The surface covered by this nanobody is almost entirely helical: a stretch of leucine, valine, isoleucine and phenylalanine side chains, with polar and charged residues alongside. It belongs to a carrier domain-containing protein from Candidatus Kaiserbacteria. All structures and binding effects described here were predicted by computer, and none was measured in a lab.

Target sequence: MKKTIQQKVLDIIRDLSRSEKKLDDHTLLSVKYLDEGIIDSFTLVEMIATLEQRFGIKFSAGELTSQTFRTLAGVITIVEKNLAEQKK

Starting nanobody: QVQLVESGGGLVQAGGSLRLSCAASGYISDLGIMGWYRQAPGKERELVAGIDLEKDITYYADSVKGRFTISRDNAKNTVYLQMNSLKPEDTAVYYCAAVRLYRGTQLYWGQGTQVTVSS

The predicted pose of the binder on its target:
């Protein structure tokens, strides 16, 4: 069965996270992952590189500095936007 | 704003050593972390070692613990990766990265340096 973009992102984050917190999907999507220690600064770099490679996208400086990028729900929105722009 | 220049890569036999350097220049006074990441052909870029520049705390991937050491020279704004007991599995392009977490994420990459470990 084909995974959604959301499930792919959540799987990537769960694989990369070094946190011992066990959060359900709804909570994981909504929390500020740096503030909650889900992703530390070193792992954030891995996350960005992994998302860009797996989805074939490049985050802009504006996207990385945006408030939207501070939650996984926001990251997913940005990934979807970037993928939609590639189809044009 | 931030330029990162890696050097020190090359070809080395298994069991050998290399030392990578990453010189940072530009707007660097408030960088939060610097680190080394590597990417082998067909694989994803992965963290190798990092240093928190404020707290002076280091981190290592399990695959390199005991073999690699990250260090810094603040006078030269340079971070080093000493790689000992190299294995063919360490073959990759090694990238230096720096992050500033001020008003979001500002991520900078070097251009990479090739490390090739032959058996």
């Amino acid at each position: 069965m084909k995974k959604t973009i959301q499930q792919k992102v959540l799987d990537i984050i769960r694989d990369l996270s070094r946190s011992e917190k066990k959060l359900d999907d709804h909570t994981l999507l909504s929390v500020k992952y740096l503030d909650e220690g889900i992703i530390d600064s070193f792992t954030l770099v891995e996350m960005i590189a992994t998302l860009e490679q797996r989805f074939g996208i490049k985050f802009s400086a504006g996207e990385l500095t945006s408030q939207t990028f501070r939650t996984l729900a926001g990251v997913i929105t940005i990934v979807e936007k970037n993928l939609a722009e590639q189809k044009k | 704003q931030v330029q990162l220049v890696e050097s020190g890569g090359g070809l080395v036999q298994a069991g050998g050593s290399l030392r990578l350097s990453c010189a940072a220049s530009g707007y660097i006074s408030d960088l939060g972390i610097m680190g080394w990441y590597r990417q082998a052909p067909g694989k994803e870029r992965e963290l190798v070692a990092g240093i928190d520049l404020e707290k002076d705390i280091t981190y290592y991937a399990d695959s390199v613990k005991g073999r690699f050491t990250i260090s810094r020279d603040n006078a030269k704004n340079t971070v080093y990766l000493q790689m000992n007991s190299l294995k063919p599995e360490d073959t990759a392009v090694y990238y230096c990265a720096a992050v500033r977490l001020y008003r979001g994420t500002q991520l900078y990459w070097g251009q990479g340096t090739q490390v090739t470990v032959s058996s």

Residues are numbered sequentially along each chain, without an antibody numbering scheme. In the starting model, the binder's framework residues Tyr37, Leu47 and Trp109 together covered the target's Phe42, Val45 and Glu46, while its Gln39 and Glu44 reached the target's Gln53 and Arg54. The CDR loops supplied further contacts. Each round mutated the running best, which was replaced only when a variant ranked better.

Round 1 paired Y59F in CDR2 with T105S in CDR3 and ranked far worse than the start. The binder's Tyr59 had rested against the target's Arg18 and Phe42, hydrogen bonding to the arginine. Its Thr105 had touched the target's Leu44 and Leu64, with a backbone hydrogen bond to Leu64. One mutation removed a hydroxyl and the other a methyl group. Either loss could have mattered, but the variant could not be placed reliably on the target.

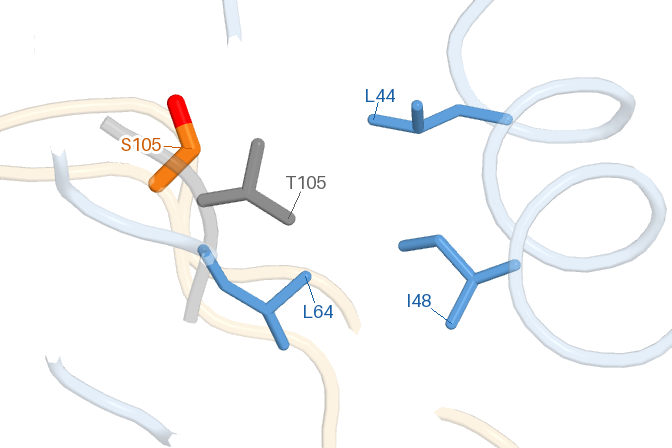
T105S overlaid on the earlier pose, with the old side chain in gray, the new one in orange and the target's Leu44, Ile48 and Leu64 in blue. Here and below, any dashes link polar atoms that lie close in one sampled model; some don't hold up in repeat predictions, and the text doesn't count them.

Round 2 tried D52N in CDR2, which was predicted to diminish binding sharply. The binder's Asp52 had only grazed the target's Phe42, and asparagine keeps nearly the same shape while dropping the charge. No convincing complex emerged, and that faint contact did not explain why.

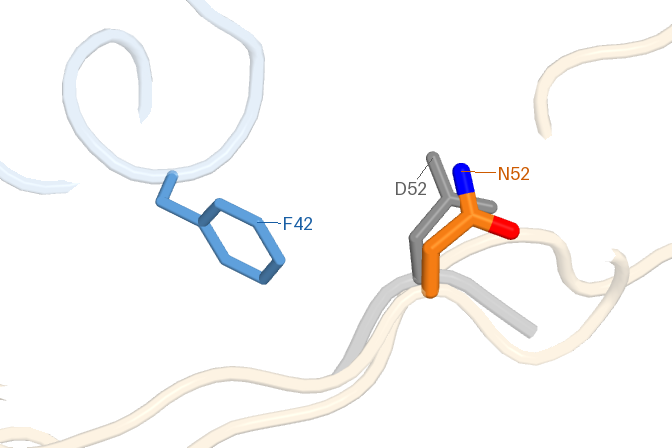
D52N overlaid on the earlier pose, beside the target's Phe42.

Round 3 put L107E into CDR3 and gave a far poorer predicted binder. The binder's Leu107 had lain against the target's Val45 and Ile48, neither of which has a side chain that can pair with a charge. The cost of burying a carboxylate there probably explains why the variant had no dependable binding position.

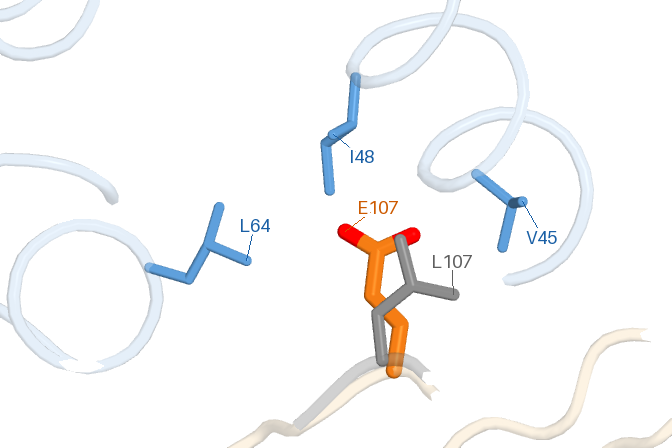
L107E overlaid on the earlier pose, with the target's Val45, Ile48 and Leu64.

In round 4, I51V in CDR2 and G104N in CDR3 together ranked much worse. The binder's Ile51 had been marginally in touch with the target's Phe42, as had its Gly104 with the target's Leu64 and Thr65. These contacts explained little, and the new complex was too uncertain to read. The mutations may have disturbed the binder's own shape, since glycine allows turns that other residues make less easily.

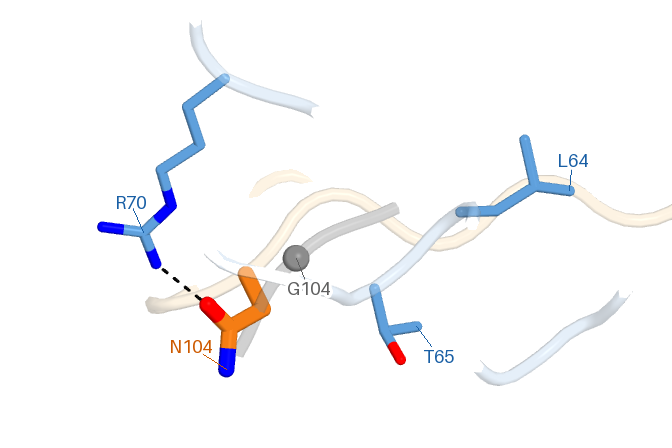
G104N near the target's Leu64, Thr65 and Arg70.

T105P, the only mutation in round 5, was predicted to be very harmful. Proline has no backbone NH and restricts how a loop can bend, so it may have been incompatible with the main-chain hydrogen bond between binder position 105 and the target's Leu64. There was no trustworthy model of the variant to confirm this.

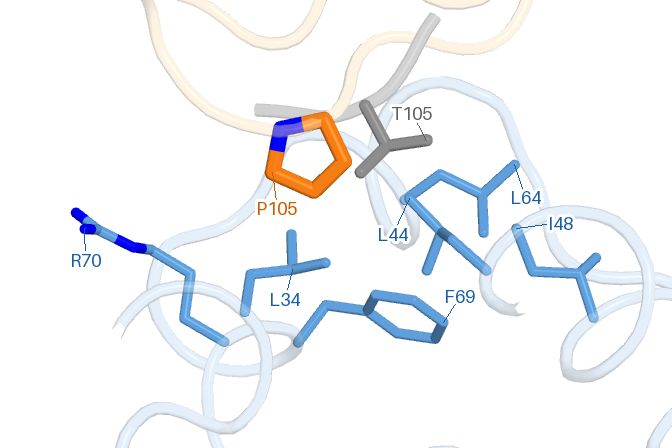
T105P among the target's Leu34, Leu44, Leu64 and Phe69.

Round 6 combined L101Q, R103Q and L107V in CDR3, and the variant was predicted to bind far more weakly. The binder's Leu101 had contacted the target's Leu34, while its Arg103 had hardly reached the target's Thr65. Making one leucine polar and shortening the other, which had covered the target's Val45 and Ile48, plausibly thinned the hydrophobic contact. The new arrangement was unresolved, and no single mutation could be blamed.

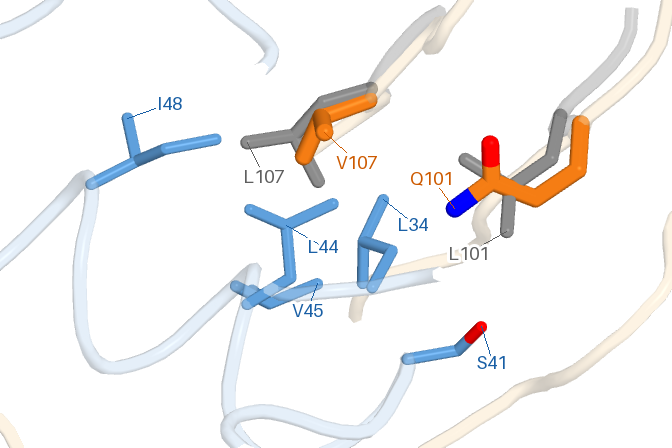
L101Q and L107V with the target's Leu34, Leu44, Val45 and Ile48.

Round 7 changed every loop, with I33F, D52V and L101S, and ranked far worse. In CDR1, the binder's Ile33 had sat against the target's Ser41 and Phe42. A rigid ring may have crowded that spot, or serine may have offered the target's Leu34 too little, and Asp52 had already proved sensitive on the binder side. Without a reliable complex, these possibilities stayed open.

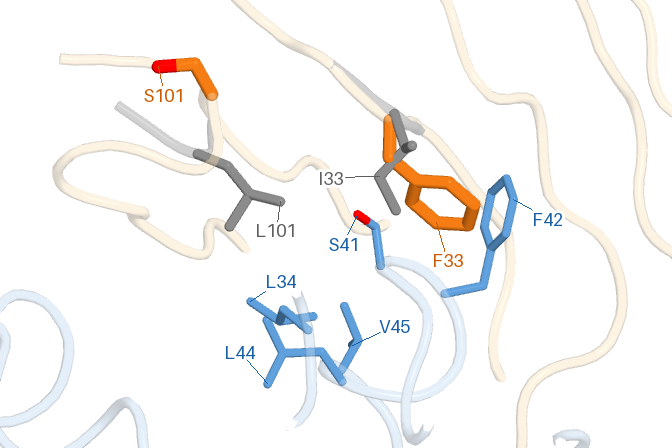
I33F and L101S overlaid on the earlier pose, near the target's Leu34, Ser41 and Phe42.

Round 8 made V99L and Q106S in CDR3, a pair predicted to boost binding. The binder's Val99 had scarcely reached the target's Val45, whereas leucine, longer by a carbon, settled against both Val45 and Ser41. Binder position 106 only brushed the target's Thr65 before and after, and Thr105 lost its contact with the target's Leu44. Better filling by leucine is the likelier explanation, though neither mutation was tested alone. Both were carried forward in the new running best.

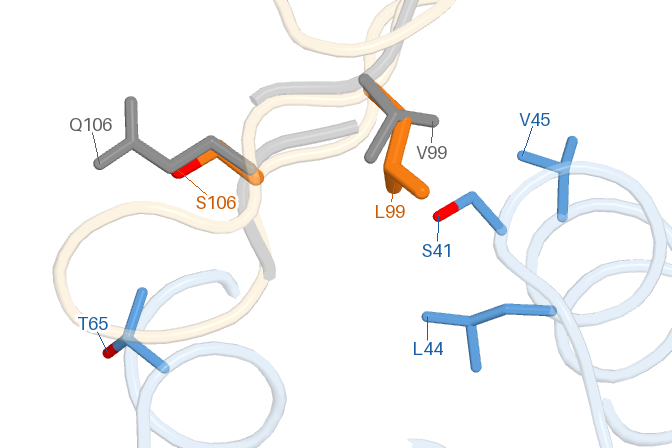
V99L and Q106S with the target's Ser41, Leu44, Val45 and Thr65.

Round 9 introduced L99N and produced a much poorer predicted binder. Asparagine is close to leucine in size, but it would present a polar amide to the target's Val45. The variant found no well-defined position on the target, suggesting that this spot needed nonpolar character as well as reach.

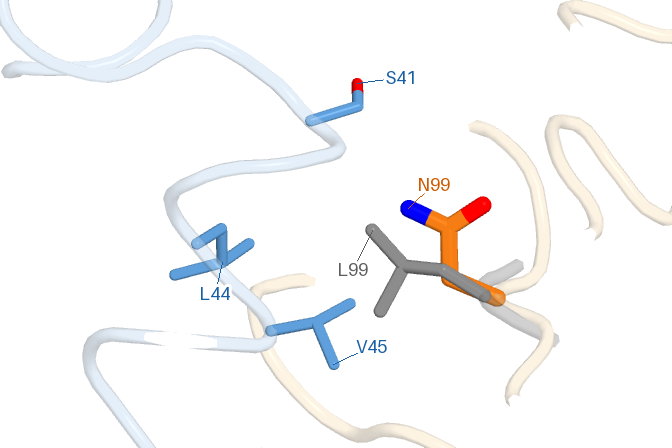
L99N overlaid on the earlier pose, beside the target's Ser41, Leu44 and Val45.

With T105I, round 10 was predicted to bind more tightly. In the running best, the binder's Thr105 had leaned only on the target's Leu64. Isoleucine kept that contact and the backbone hydrogen bond, and also reached the target's Leu44 and Phe69. Both side chains branch at the beta carbon, so the swap probably preserved the loop's shape while bringing more hydrocarbon to a greasy patch. T105I joined the running best.

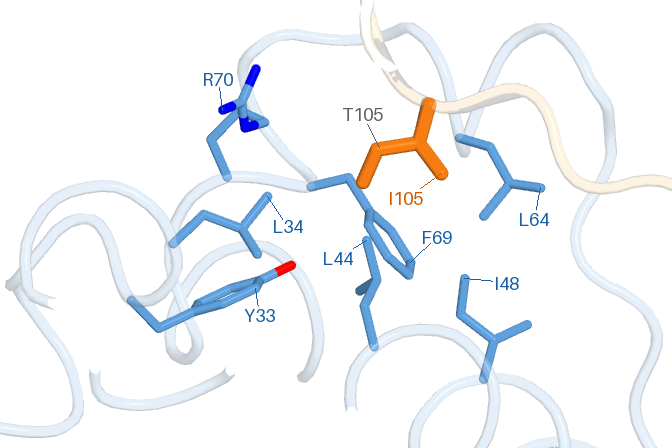
T105I among the target's Leu34, Leu44, Leu64 and Phe69.

Round 11 brought in Y59D and L107K, and it ranked far worse. The binder shifted on the target. Its Asp59 hydrogen bonded to the target's Ser41, where tyrosine had bonded to Arg18, and its Lys107 left the target's Val45 and Ile48 to touch Phe42 and form a salt bridge with Glu46. Meanwhile the binder's Tyr37 lost its hold on the target's Phe42, Val45 and Glu46. The new polar pairs apparently did not repay what was given up.

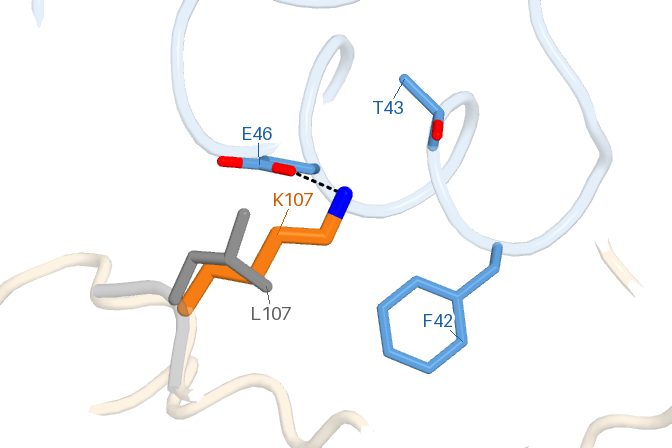
L107K with the target's Phe42, Thr43 and Glu46, the old binder overlaid on the new pose.

Round 12 coupled L53F in CDR2 with the reversal I105T and was predicted to diminish binding. Binder position 53 made no lasting target contact as either residue. Threonine kept the target's Leu64 but let go of Leu44 and Phe69, which probably outweighed a new contact between the binder's Asp52 and the target's Phe42.

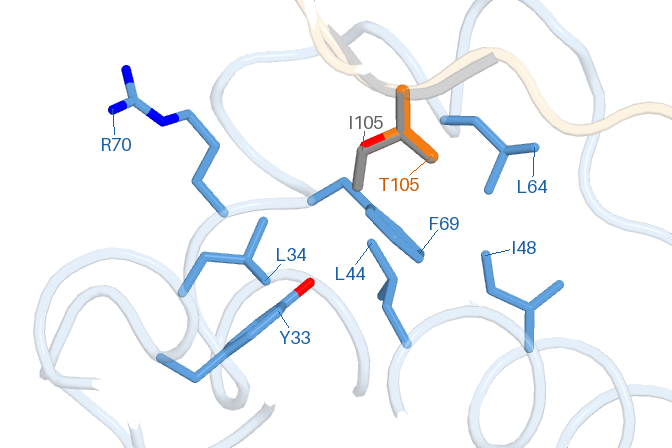
I105T with the target's Leu44, Leu64 and Phe69.

Round 13 combined S29F and I33M in CDR1 with I105T, and ranked about level with the running best, which stayed in place. Binder position 29 had no stable contact before or after. Met33 touched the target's Phe42 but not Ser41, Thr105 again gave up the target's Leu44 and Phe69, and Leu99 also lost touch with that Leu44. A CDR1 mutation may have offset the reversal, although the contacts did not show how.

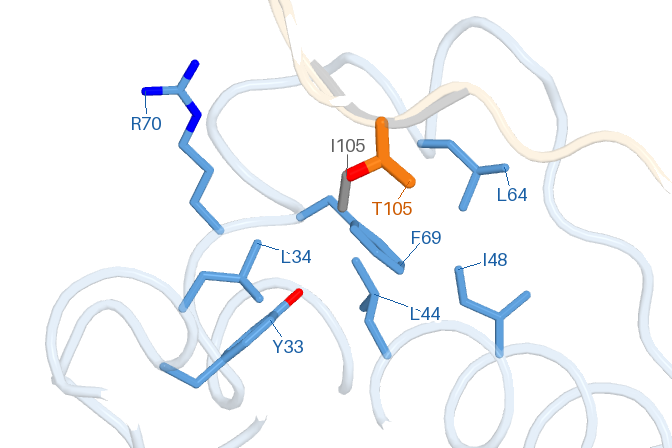
I105T surrounded by the target's Leu34, Leu44, Ile48, Leu64 and Phe69.

Round 14 placed G50H in CDR2, and it was predicted to be very harmful. The binder's Gly50 had just skimmed the target's Phe42, while histidine pressed against it and hydrogen bonded to its backbone. However, the binder's Tyr37 traded its own bond to that backbone for one to the target's Glu46, and its Leu47 lost both the Phe42 contact and a backbone hydrogen bond to Glu46. Despite some gains elsewhere, the added bulk seems to have displaced more valuable framework interactions.

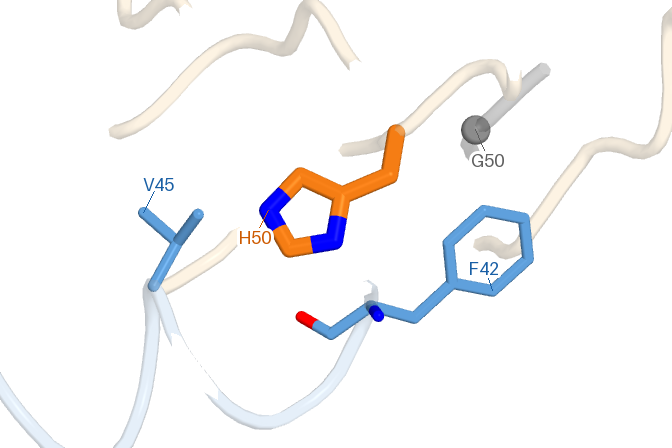
G50H beside the target's Phe42 and Val45.

Round 15, with I105R and L107I, was predicted to bind much more weakly. Arginine would bring a charge to the target's Leu44, Leu64 and Phe69, and isoleucine would change the branching of the side chain facing its Val45 and Ile48. The charge is the more obvious suspect, but the mutations came together and yielded no credible complex.

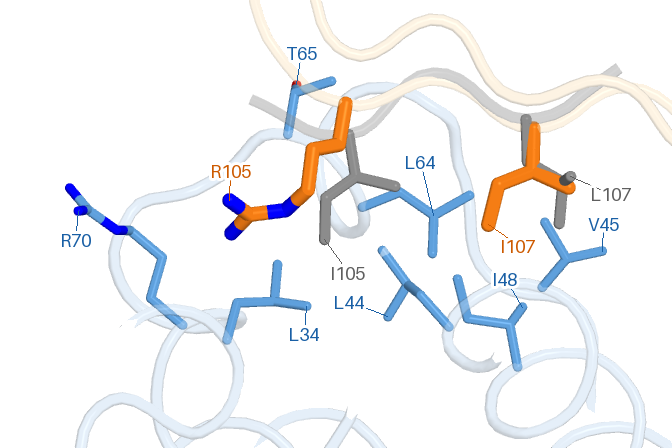
I105R and L107I with the target's Leu44, Val45, Ile48 and Leu64.

Round 16 combined I33M, L53F and R103G, giving a better predicted binder. This time the binder's Met33 kept the target's Ser41 and Phe42 and extended to Val45, as a long, flexible side chain can. Phe53 had no consistent target contact, and Gly103, like the arginine before it, only grazed the target's Thr65. The binder's Asp52 also gained a hydrogen bond to the target's Ser41 and a contact with Phe42. A closer fit there may explain the gain, but the credit belongs to the set, and all of it was kept.

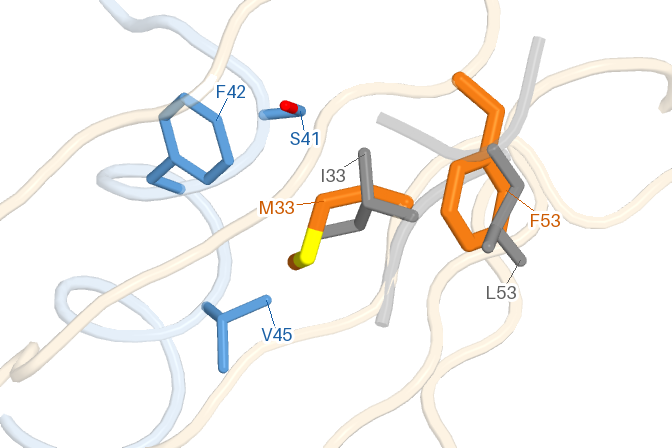
I33M and L53F with the target's Ser41, Phe42 and Val45.

That variant was the best overall. Carrying I33M, L53F, V99L, R103G, T105I and Q106S, it ranked far better than the start and had a confidently predicted interface.

Final nanobody: QVQLVESGGGLVQAGGSLRLSCAASGYISDLGMMGWYRQAPGKERELVAGIDFEKDITYYADSVKGRFTISRDNAKNTVYLQMNSLKPEDTAVYYCAALRLYGGISLYWGQGTQVTVSS

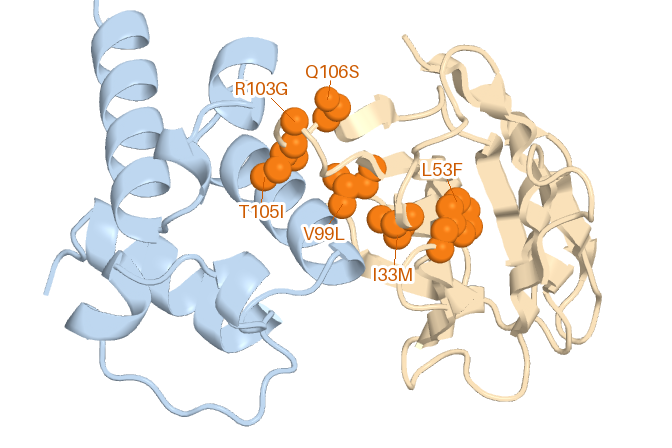
The whole final complex, with the target in pale blue, the binder in pale orange and the side chains that differ from the start as orange spheres.

Against this target, the predictions favor aliphatic CDR3 side chains that reach the hydrophobic helical surface. That means leucine at binder position 99 for the target's Ser41, Leu44 and Val45, and leucine at 107 for its Val45 and Ile48. At 105 they favor isoleucine, which meets the target's Leu34, Leu44, Leu64 and Phe69 while keeping the backbone bond to Leu64. Around the target's Ser41 and Phe42, the preferred binder has a flexible Met33 (tested only alongside other mutations), a small Gly50, Asp52, and Tyr59 with its bond to the target's Arg18.

The predictions also favor leaving the binder's framework contacts intact: Tyr37, Leu47 and Trp109 over the target's Phe42, Val45 and Glu46, and Gln39 and Glu44 paired with its Gln53 and Arg54. They argue against polar or charged side chains at binder positions 99 and 107, proline and probably charge at 105, asparagine at 52, and bulk at 50 that wins new contacts at the framework's expense.